# Minibinder edits against a Solirubrobacterales anti-sigma factor antagonist

The target was an anti-sigma factor antagonist from a Solirubrobacterales bacterium, possibly a single domain of it.

Target sequence: MREEAAITVQDNLRVQVQVQDGLILLAVSGELDLASAPMLAEQLQRADEVDADVVLVDLRELDFMDSTGLHLLLKAHKRAQELGRRFVLVKGNKQIERLLSLTGVDEKLVIVDSPEELPSD

Starting binder: STPEEEEAKREHNKVVEGVIGMLRNYTEDTREMMRKGEPISEEYKGDLRFFVKNGERSLKNTEMTSPENLRKLQKAKDDLEAVVKAIQ

Predicted structure:
Amino acid sequence: MREEAAITVQDNLRVQVQVQDGLILLAVSGELDLASAPMLAEQLQRADEVDADVVLVDLRELDFMDSTGLHLLLKAHKRAQELGRRFVLVKGNKQIERLLSLTGVDEKLVIVDSPEELPSD
Amino acid sequence: STPEEEEAKREHNKVVEGVIGMLRNYTEDTREMMRKGEPISEEYKGDLRFFVKNGERSLKNTEMTSPENLRKLQKAKDDLEAVVKAIQ
Repeated sequence: MREEAAITVQDNLRVQVQVQDGLILLAVSGELDLASAPMLAEQLQRADEVDADVVLVDLRELDFMDSTGLHLLLKAHKRAQELGRRFVLVKGNKQIERLLSLTGVDEKLVIVDSPEELPSD
Repeated sequence: STPEEEEAKREHNKVVEGVIGMLRNYTEDTREMMRKGEPISEEYKGDLRFFVKNGERSLKNTEMTSPENLRKLQKAKDDLEAVVKAIQ
């Protein structure tokens, strides 16, 4: 009953949202930048509405991210910490991972190789 | 502005400073490769273009980015872009 899947598209970003027993999963594809970040931010706020324990953002299909996107991920992490939630990223492609590493943003985030590395509940 | 808004701007600007540093490092490393006559792979050139694009898109957030960081970001992006054009 609580599993939910929805796709939202804005400015070359697609976000597919799935809600499942304390988990909200946001699979992102395309480009995350100043134009598209508000849509992802809106979807991330759904974690509050569904009282999620775990927020997972899946970067595997993301092609590009700029400084606005990087800051959004950090804000989402900080919000999750404040509310006692886990905030986890699924590892993106080499260019995305290099971006996170070279900016130092990855030092503040939890990144896993696949969604299966999360607890089931 | 509120204290929360000021903190958000400071955090955003720290991210922008990271991007500026990244662009500067690529520019410096690539100039060194050019001086040494090292071959530069197509994959590496693709990475440089990806990071120039990051600079270009990041420059659009004029609301959250300080005037100082906008100037630094513009220069860092322009410097890397010039290097990319020189090696193509």

All structures were modelled, and all effects on binding were predicted from those models rather than measured.

## Trial 1: Met64→Ser

Binder Met64 lay in a loop, with no persistent target contact. Serine there was predicted to impair binding severely. It made no steady contact either, but binder Glu11 lost its packing on target His71, and binder Asn61 its hydrogen bond to target Thr68. Methionine may have supported the binder's own structure.

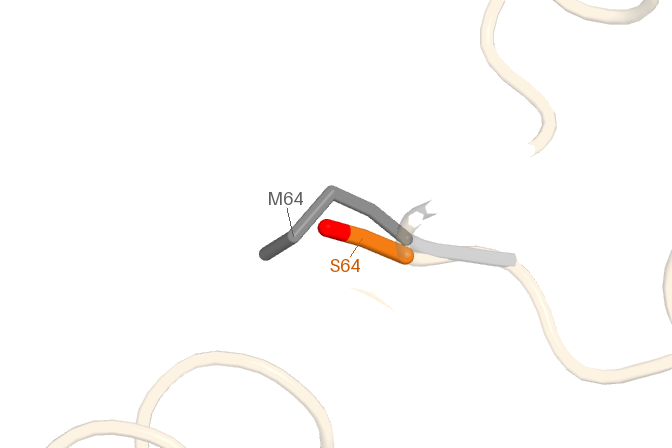
Binder Met64→Ser, with the old binder superposed on the new pose and no target residue near enough to draw; close-ups show old side chains in gray, new ones in orange and target residues in blue. The close-ups each come from a single predicted structure, whose polar contacts are dashed; the text goes by what most predictions agree on, which may be fewer bonds.

## Trial 2: Tyr26→Glu/Phe51→Lys/Ser58→Tyr

Binder Tyr26 (helix 1) rested on target Leu102. In helix 2, Phe51 lay against target Arg98 and Leu99, and Ser58 hydrogen-bonded to target Ser67. The combination was predicted to be highly deleterious, and no reliable pose emerged. Charges beside leucines, or a bulky ring replacing serine, could each have been responsible.

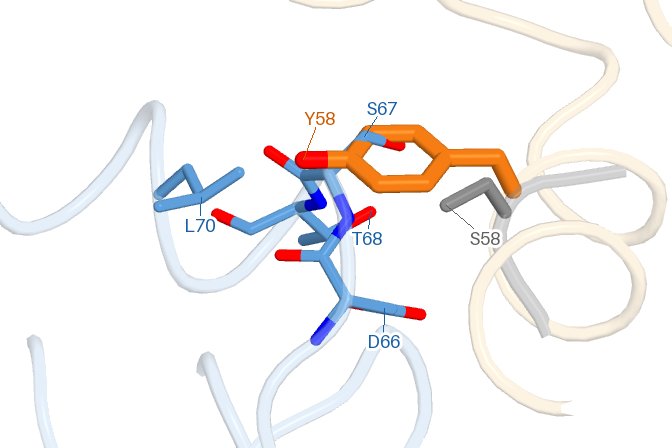
Ser58→Tyr, overlaid on the baseline pose, with target Asp66, Ser67, Thr68 and Leu70.

## Trial 3: Glu11→Leu/Gly18→Ser/Phe51→Gln

In helix 1, binder Glu11 touched target His71 and paired with Lys78, while binder Gly18 grazed target Leu102 and Thr103. Binder Phe51 covered target Arg98 and Leu99. These edits were predicted to impair binding sharply. The binder's placement became uncertain, so no contact could be singled out as the cause.

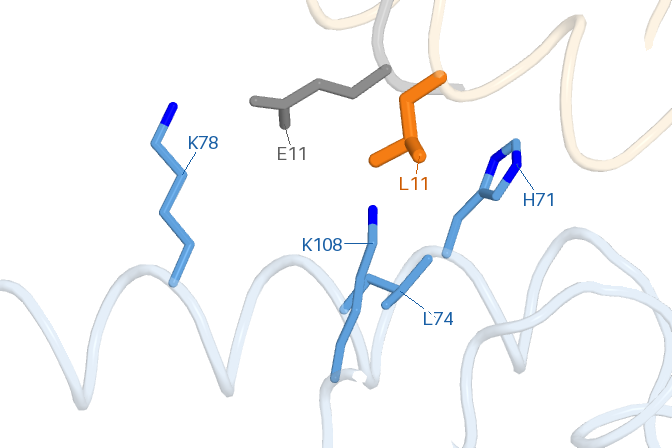
Glu11→Leu with target His71, Leu74 and Lys78.

## Trial 4: Pro39→Glu

Binder Pro39 sat in a loop, without steady target contact. The edit was predicted to be beneficial and entered the baseline. Glu39 also stayed clear of the target, although binder His12 gained packing on target Ser67, and binder Arg57 on target Asp33. Any benefit was presumably indirect.

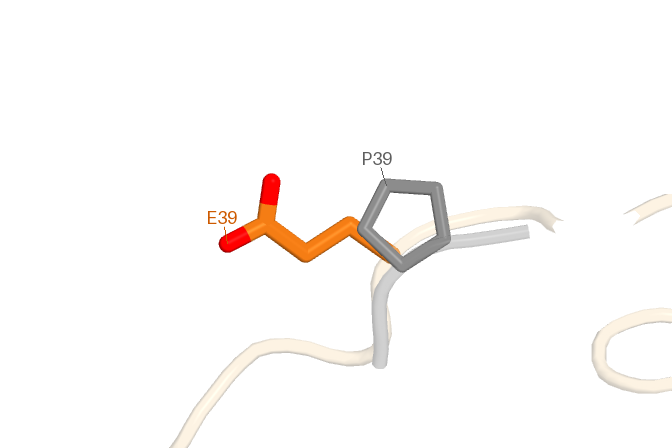
Pro39→Glu, with no target residue near enough to draw.

## Trial 5: Ala8→Phe/Glu11→Tyr/Phe50→Glu

Binder Ala8 and Glu11 only brushed target His71 in this baseline, while binder Phe50 (helix 2) packed against target Phe64 and Gln95. The set was predicted to be strongly deleterious and gave no trustworthy pose. A carboxylate facing target Phe64 was a plausible liability, but so were the added rings on helix 1.

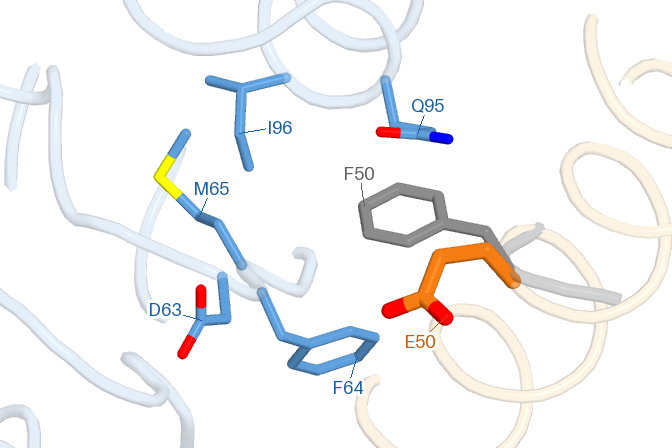
Phe50→Glu, overlaid on the baseline pose, with target Phe64, Met65, Gln95 and Ile96.

## Trial 6: Ala8→Asp/His12→Ile/Asp47→Asn

In helix 1, binder Ala8 skimmed target His71, and binder His12 packed on target Ser67 and His71. Binder Asp47 (helix 2) hydrogen-bonded to target Gln95 and paired with Arg98. Together the edits were predicted to improve binding, and all were carried forward.

Asp8 packed on target His71 and Lys75, forming a salt bridge with the lysine. Ile12 kept the His71 contact, and Asn47 kept the Gln95 bond but gave up the Arg98 pairing. Binder Glu43 lost a salt bridge to target Lys94, and binder Arg57 its packing on target Asp33. The new charge pair may have outweighed these losses, though no edit was tested alone.

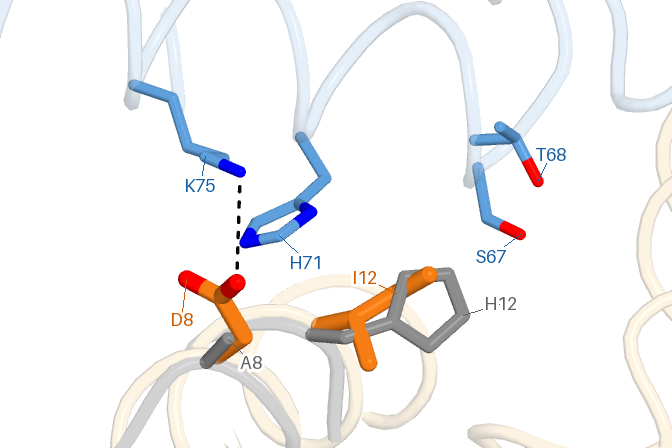
His12→Ile and Ala8→Asp with target Ser67, Thr68, His71 and Lys75.

## Trial 7: Glu11→Phe

Binder Glu11 now formed a salt bridge with target Lys78. Phenylalanine was predicted to impair binding greatly. Its ring reached target Leu70, His71 and Leu74, and new contacts appeared at target Gln95 and Ile96, but the salt bridge went, as did binder Val15's packing on His71. The large hydrophobic ring may have changed how helix 1 sat.

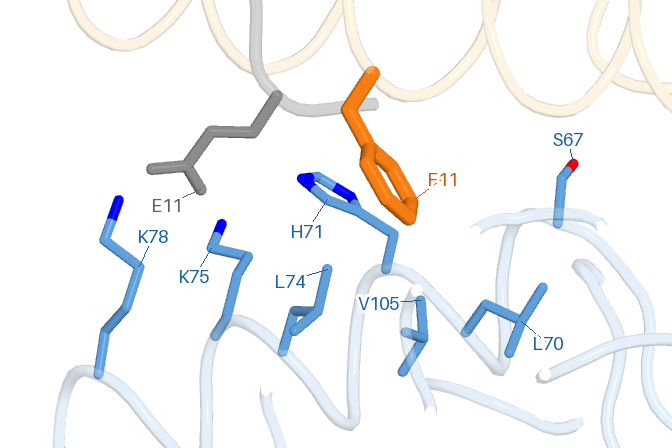
Glu11→Phe with target Leu70, His71, Leu74 and Lys78.

## Trial 8: Gly18→Ala

Binder Gly18 lay at the fringe of target Leu102 and Thr103. Alanine was predicted to be neutral and was not adopted. Its methyl met Thr103, and the backbone of binder Gly46 gained a hydrogen bond to target Gln95. There was apparently room for a methyl, but little reward.

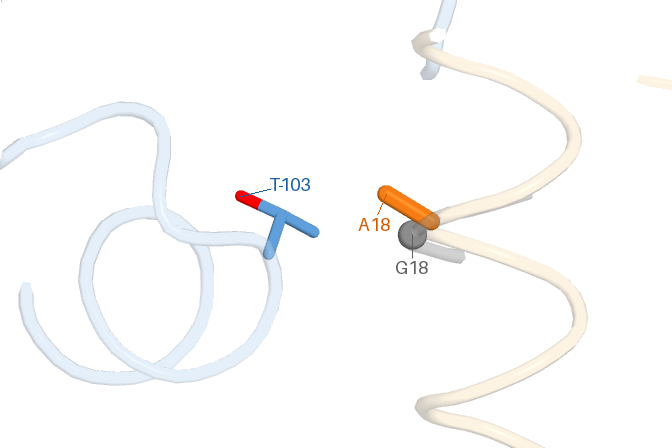
Gly18→Ala with target Thr103.

## Trial 9: Asn47→Ser/Asn61→Val

Binder Asn47 hydrogen-bonded to target Gln95, while binder Asn61, in a loop, touched target Leu34 and hydrogen-bonded to Thr68. The pair was predicted to be very deleterious. Both bonds vanished, probably because serine was too short and valine had no polar group. Binder Lys60 picked up target Leu34, but binder Val15 left target His71.

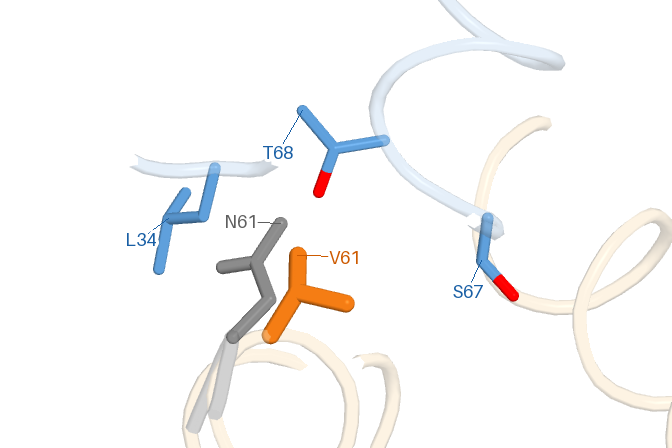
Asn61→Val with target Leu34, Ser67 and Thr68.

## Trial 10: Glu11→His/Phe51→Val

Binder Glu11 paired with target Lys78, and binder Phe51 rested on target Arg98 and Leu99. Predicted binding was essentially unchanged, so the baseline stood. His11 only grazed target His71 and Lys78, and Val51 made no lasting contact. Neighbours may have compensated: binder Met22 reached target Thr103, Asn47 bonded to target Arg98, and Phe50 met target Leu99.

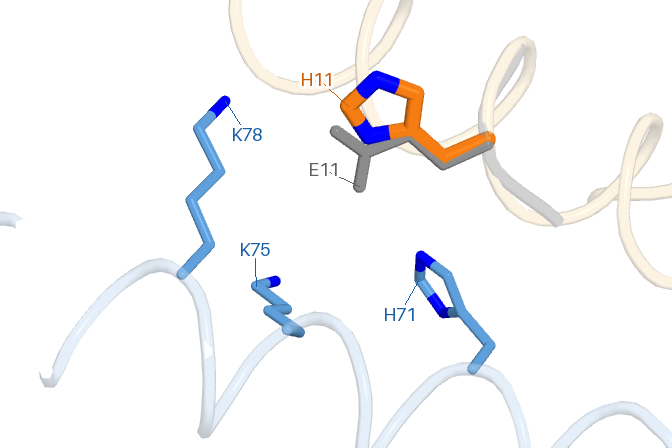
Glu11→His with target His71, Lys75 and Lys78.

## Trial 11: Glu7→Asp/Val19→Pro/Tyr26→Thr

Along helix 1, binder Glu7 paired with target Lys78, and Val19 lightly touched target Ser67, Leu70 and Thr103. Binder Tyr26 packed on target Arg98 and Leu102, also hydrogen-bonding to the arginine. The trio was predicted to impair binding badly, leaving no dependable pose. A mid-helix proline, which breaks backbone hydrogen bonding, was one suspect alongside the shortened side chains.

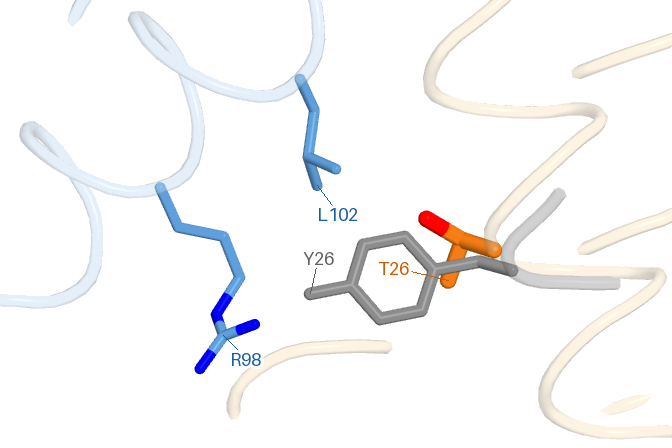
Tyr26→Thr, overlaid on the baseline pose, with target Arg98 and Leu102.

## Trial 12: Phe51→Tyr

Binder Phe51 lay across target Arg98 and Leu99. Adding a hydroxyl was predicted to be neutral, and phenylalanine stayed. Tyr51 made only glancing contact with target Arg98 and Leu102, again suggesting that this packing was dispensable.

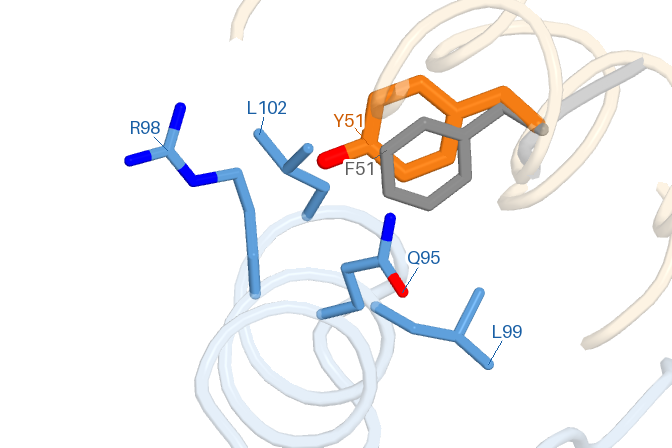
Phe51→Tyr with target Gln95, Arg98, Leu99 and Leu102.

## Trial 13: Tyr26→Asp

Binder Tyr26 bonded to target Arg98 and covered both it and Leu102. Aspartate was predicted to impair binding. It formed a salt bridge with Arg98, but the ring's packing disappeared, along with binder Val15's contact with target His71. An exposed charge pair was probably a poor trade for the buried surface.

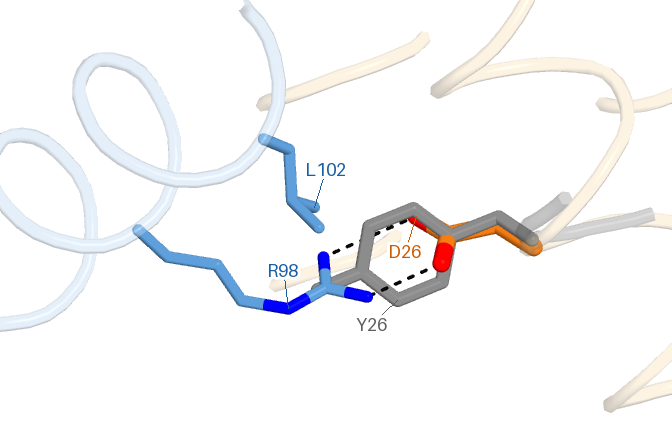
Tyr26→Asp with target Arg98 and Leu102.

## Trial 14: Lys53→Phe

Binder Lys53 (helix 2) paired with target Glu31 and leaned on target Phe64. This edit was predicted to have little effect and was not kept. Phe53 retained the Phe64 contact without the salt bridge, and binder Asn54 lost its packing on target Asp66. Aromatic packing perhaps offset the missing charge.

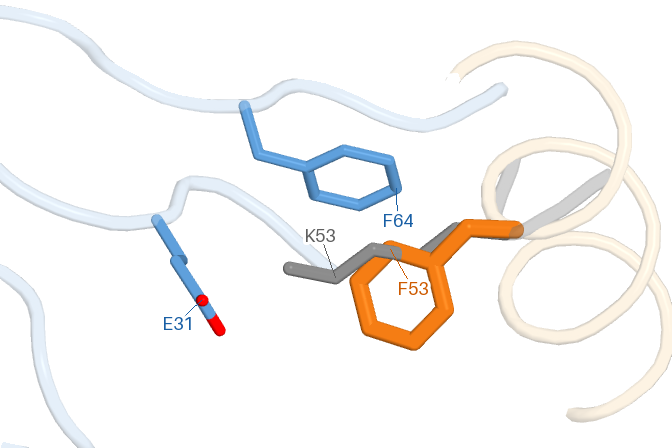
Lys53→Phe with target Glu31 and Phe64.

## Trial 15: Tyr26→Phe/Asn47→His/Arg57→Ala

Binder Tyr26 engaged target Arg98 and Leu102, and Asn47 bonded to target Gln95. Binder Arg57 (helix 2) formed salt bridges with target Glu31 and Asp33 while lying on Phe64 and Asp66. The combination was predicted to be deleterious. Phe26 still touched Leu102, His47 Gln95, and Ala57 Phe64 and Asp66, but their hydrogen bonds and salt bridges were gone, which likely explained the decline.

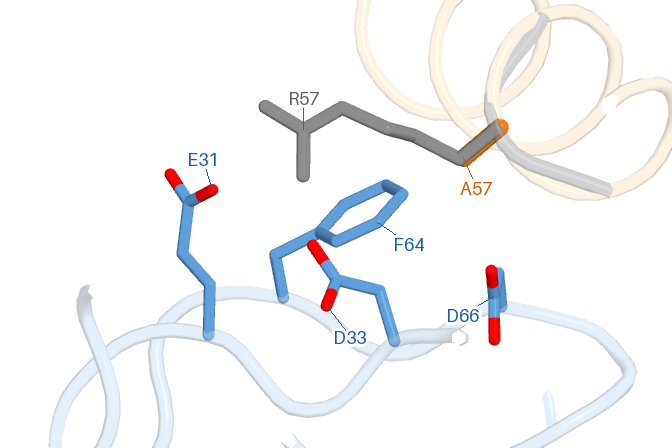
Arg57→Ala with target Glu31, Asp33, Phe64 and Asp66.

## Trial 16: Tyr26→Phe/Glu43→Val/Asn54→Gln

Binder Tyr26 contacted target Arg98 and Leu102, while Glu43 (helix 2) had no steady partner. Binder Asn54, in the same helix, packed on target Phe64 and Asp66 and hydrogen-bonded to the Met65 backbone. The edits were predicted to impair binding substantially. Phe26 kept only Leu102, Val43 stayed unengaged, and binder Val15 lost target His71. Gln54 added target Leu99 but lost the backbone bond, possibly leaving a longer amide unsatisfied among hydrophobic residues.

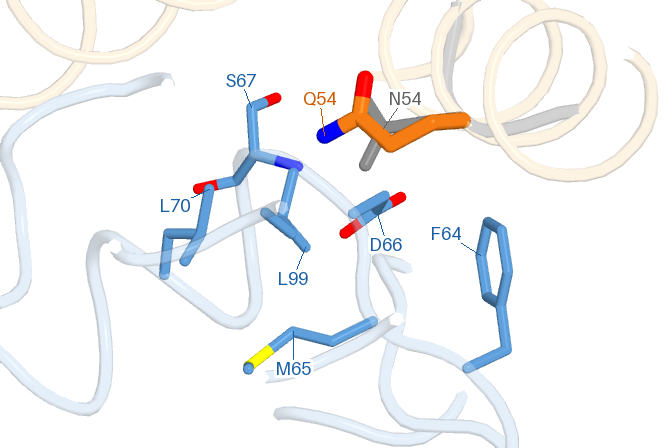
Asn54→Gln with target Phe64, Met65, Asp66 and Leu99.

## Trial 17: Lys53→Arg/Asn54→Val

Binder Lys53 contacted target Glu31 and Phe64, and binder Asn54 touched target Phe64 and Asp66 while bonding to the Met65 backbone. This pair was predicted to be beneficial and joined the baseline. Arg53 preserved the salt bridge and packing. Val54 gave up the hydrogen bond and Asp66 contact, settling against target Phe64 and Leu99. A compact nonpolar group plausibly suited that patch, though arginine may have contributed too.

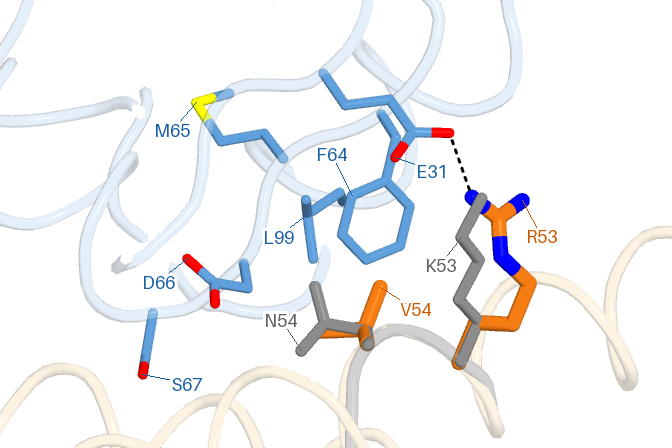
Asn54→Val and Lys53→Arg with target Glu31, Phe64, Met65 and Leu99.

## Trial 18: Val19→Phe

Binder Val19 made light contact with target Ser67, Leu70 and Thr103. Phenylalanine was predicted to impair binding, and valine was retained. The ring reached target Leu99 and Thr103, but binder Val15 came off target His71, suggesting that the bulk displaced helix 1.

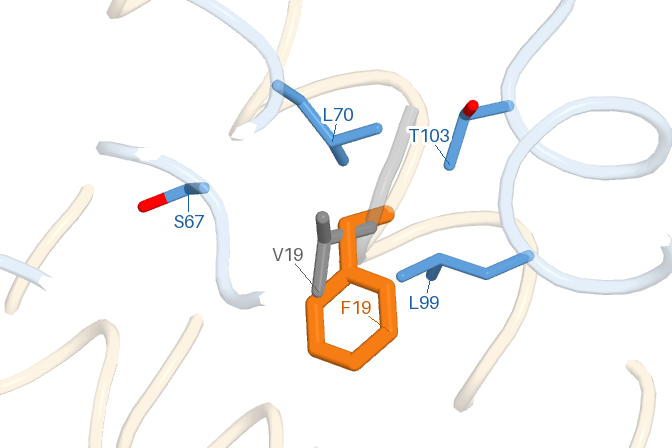
Val19→Phe with target Ser67, Leu70, Leu99 and Thr103.

## The final design

The best design came from trial 17 and carried Ala8→Asp/His12→Ile/Pro39→Glu/Asp47→Asn/Lys53→Arg/Asn54→Val. It was predicted to bind far better than the start, with a confidently modelled interface.

Final binder: STPEEEEDKREINKVVEGVIGMLRNYTEDTREMMRKGEEISEEYKGNLRFFVRVGERSLKNTEMTSPENLRKLQKAKDDLEAVVKAIQ

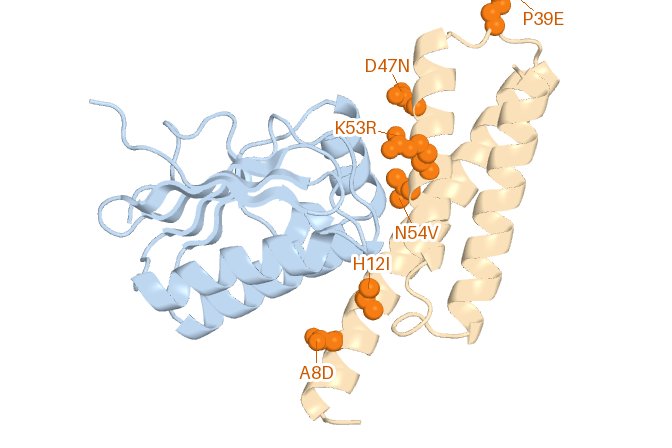
The final complex, with the target pale blue, the binder pale orange and side chains differing from the start as orange spheres.

## What this target wants

The predictions favored a hydrophobic centre: binder Val15 on target Leu70 and His71, Met22 on target Leu99 and Leu102, and Phe50 and Val54 on target Phe64. Binder Tyr26 offered a ring for target Leu102, while position 51 was more forgiving.

Around that centre, they favored complementary charge, with acids at binder positions 7, 8 and 11 facing target Lys75 and Lys78, and arginines at 53 and 57 facing target Glu31 and Asp33. The salt bridges from 11 and 53 could, however, be lost in neutral variants. Small polar binder residues at 47, 58 and 61 bonded to target Gln95, Ser67 and Thr68, respectively. Support for many of these preferences came only from modelled contacts or combined edits.

The predictions disfavored phenylalanine at binder positions 11 and 19, aspartate at 26, and serine in place of binder Met64, despite its lack of steady target contact. Added contacts did not guarantee a gain, and every variant that lost the packing of binder Val15 on target His71 was predicted to bind worse.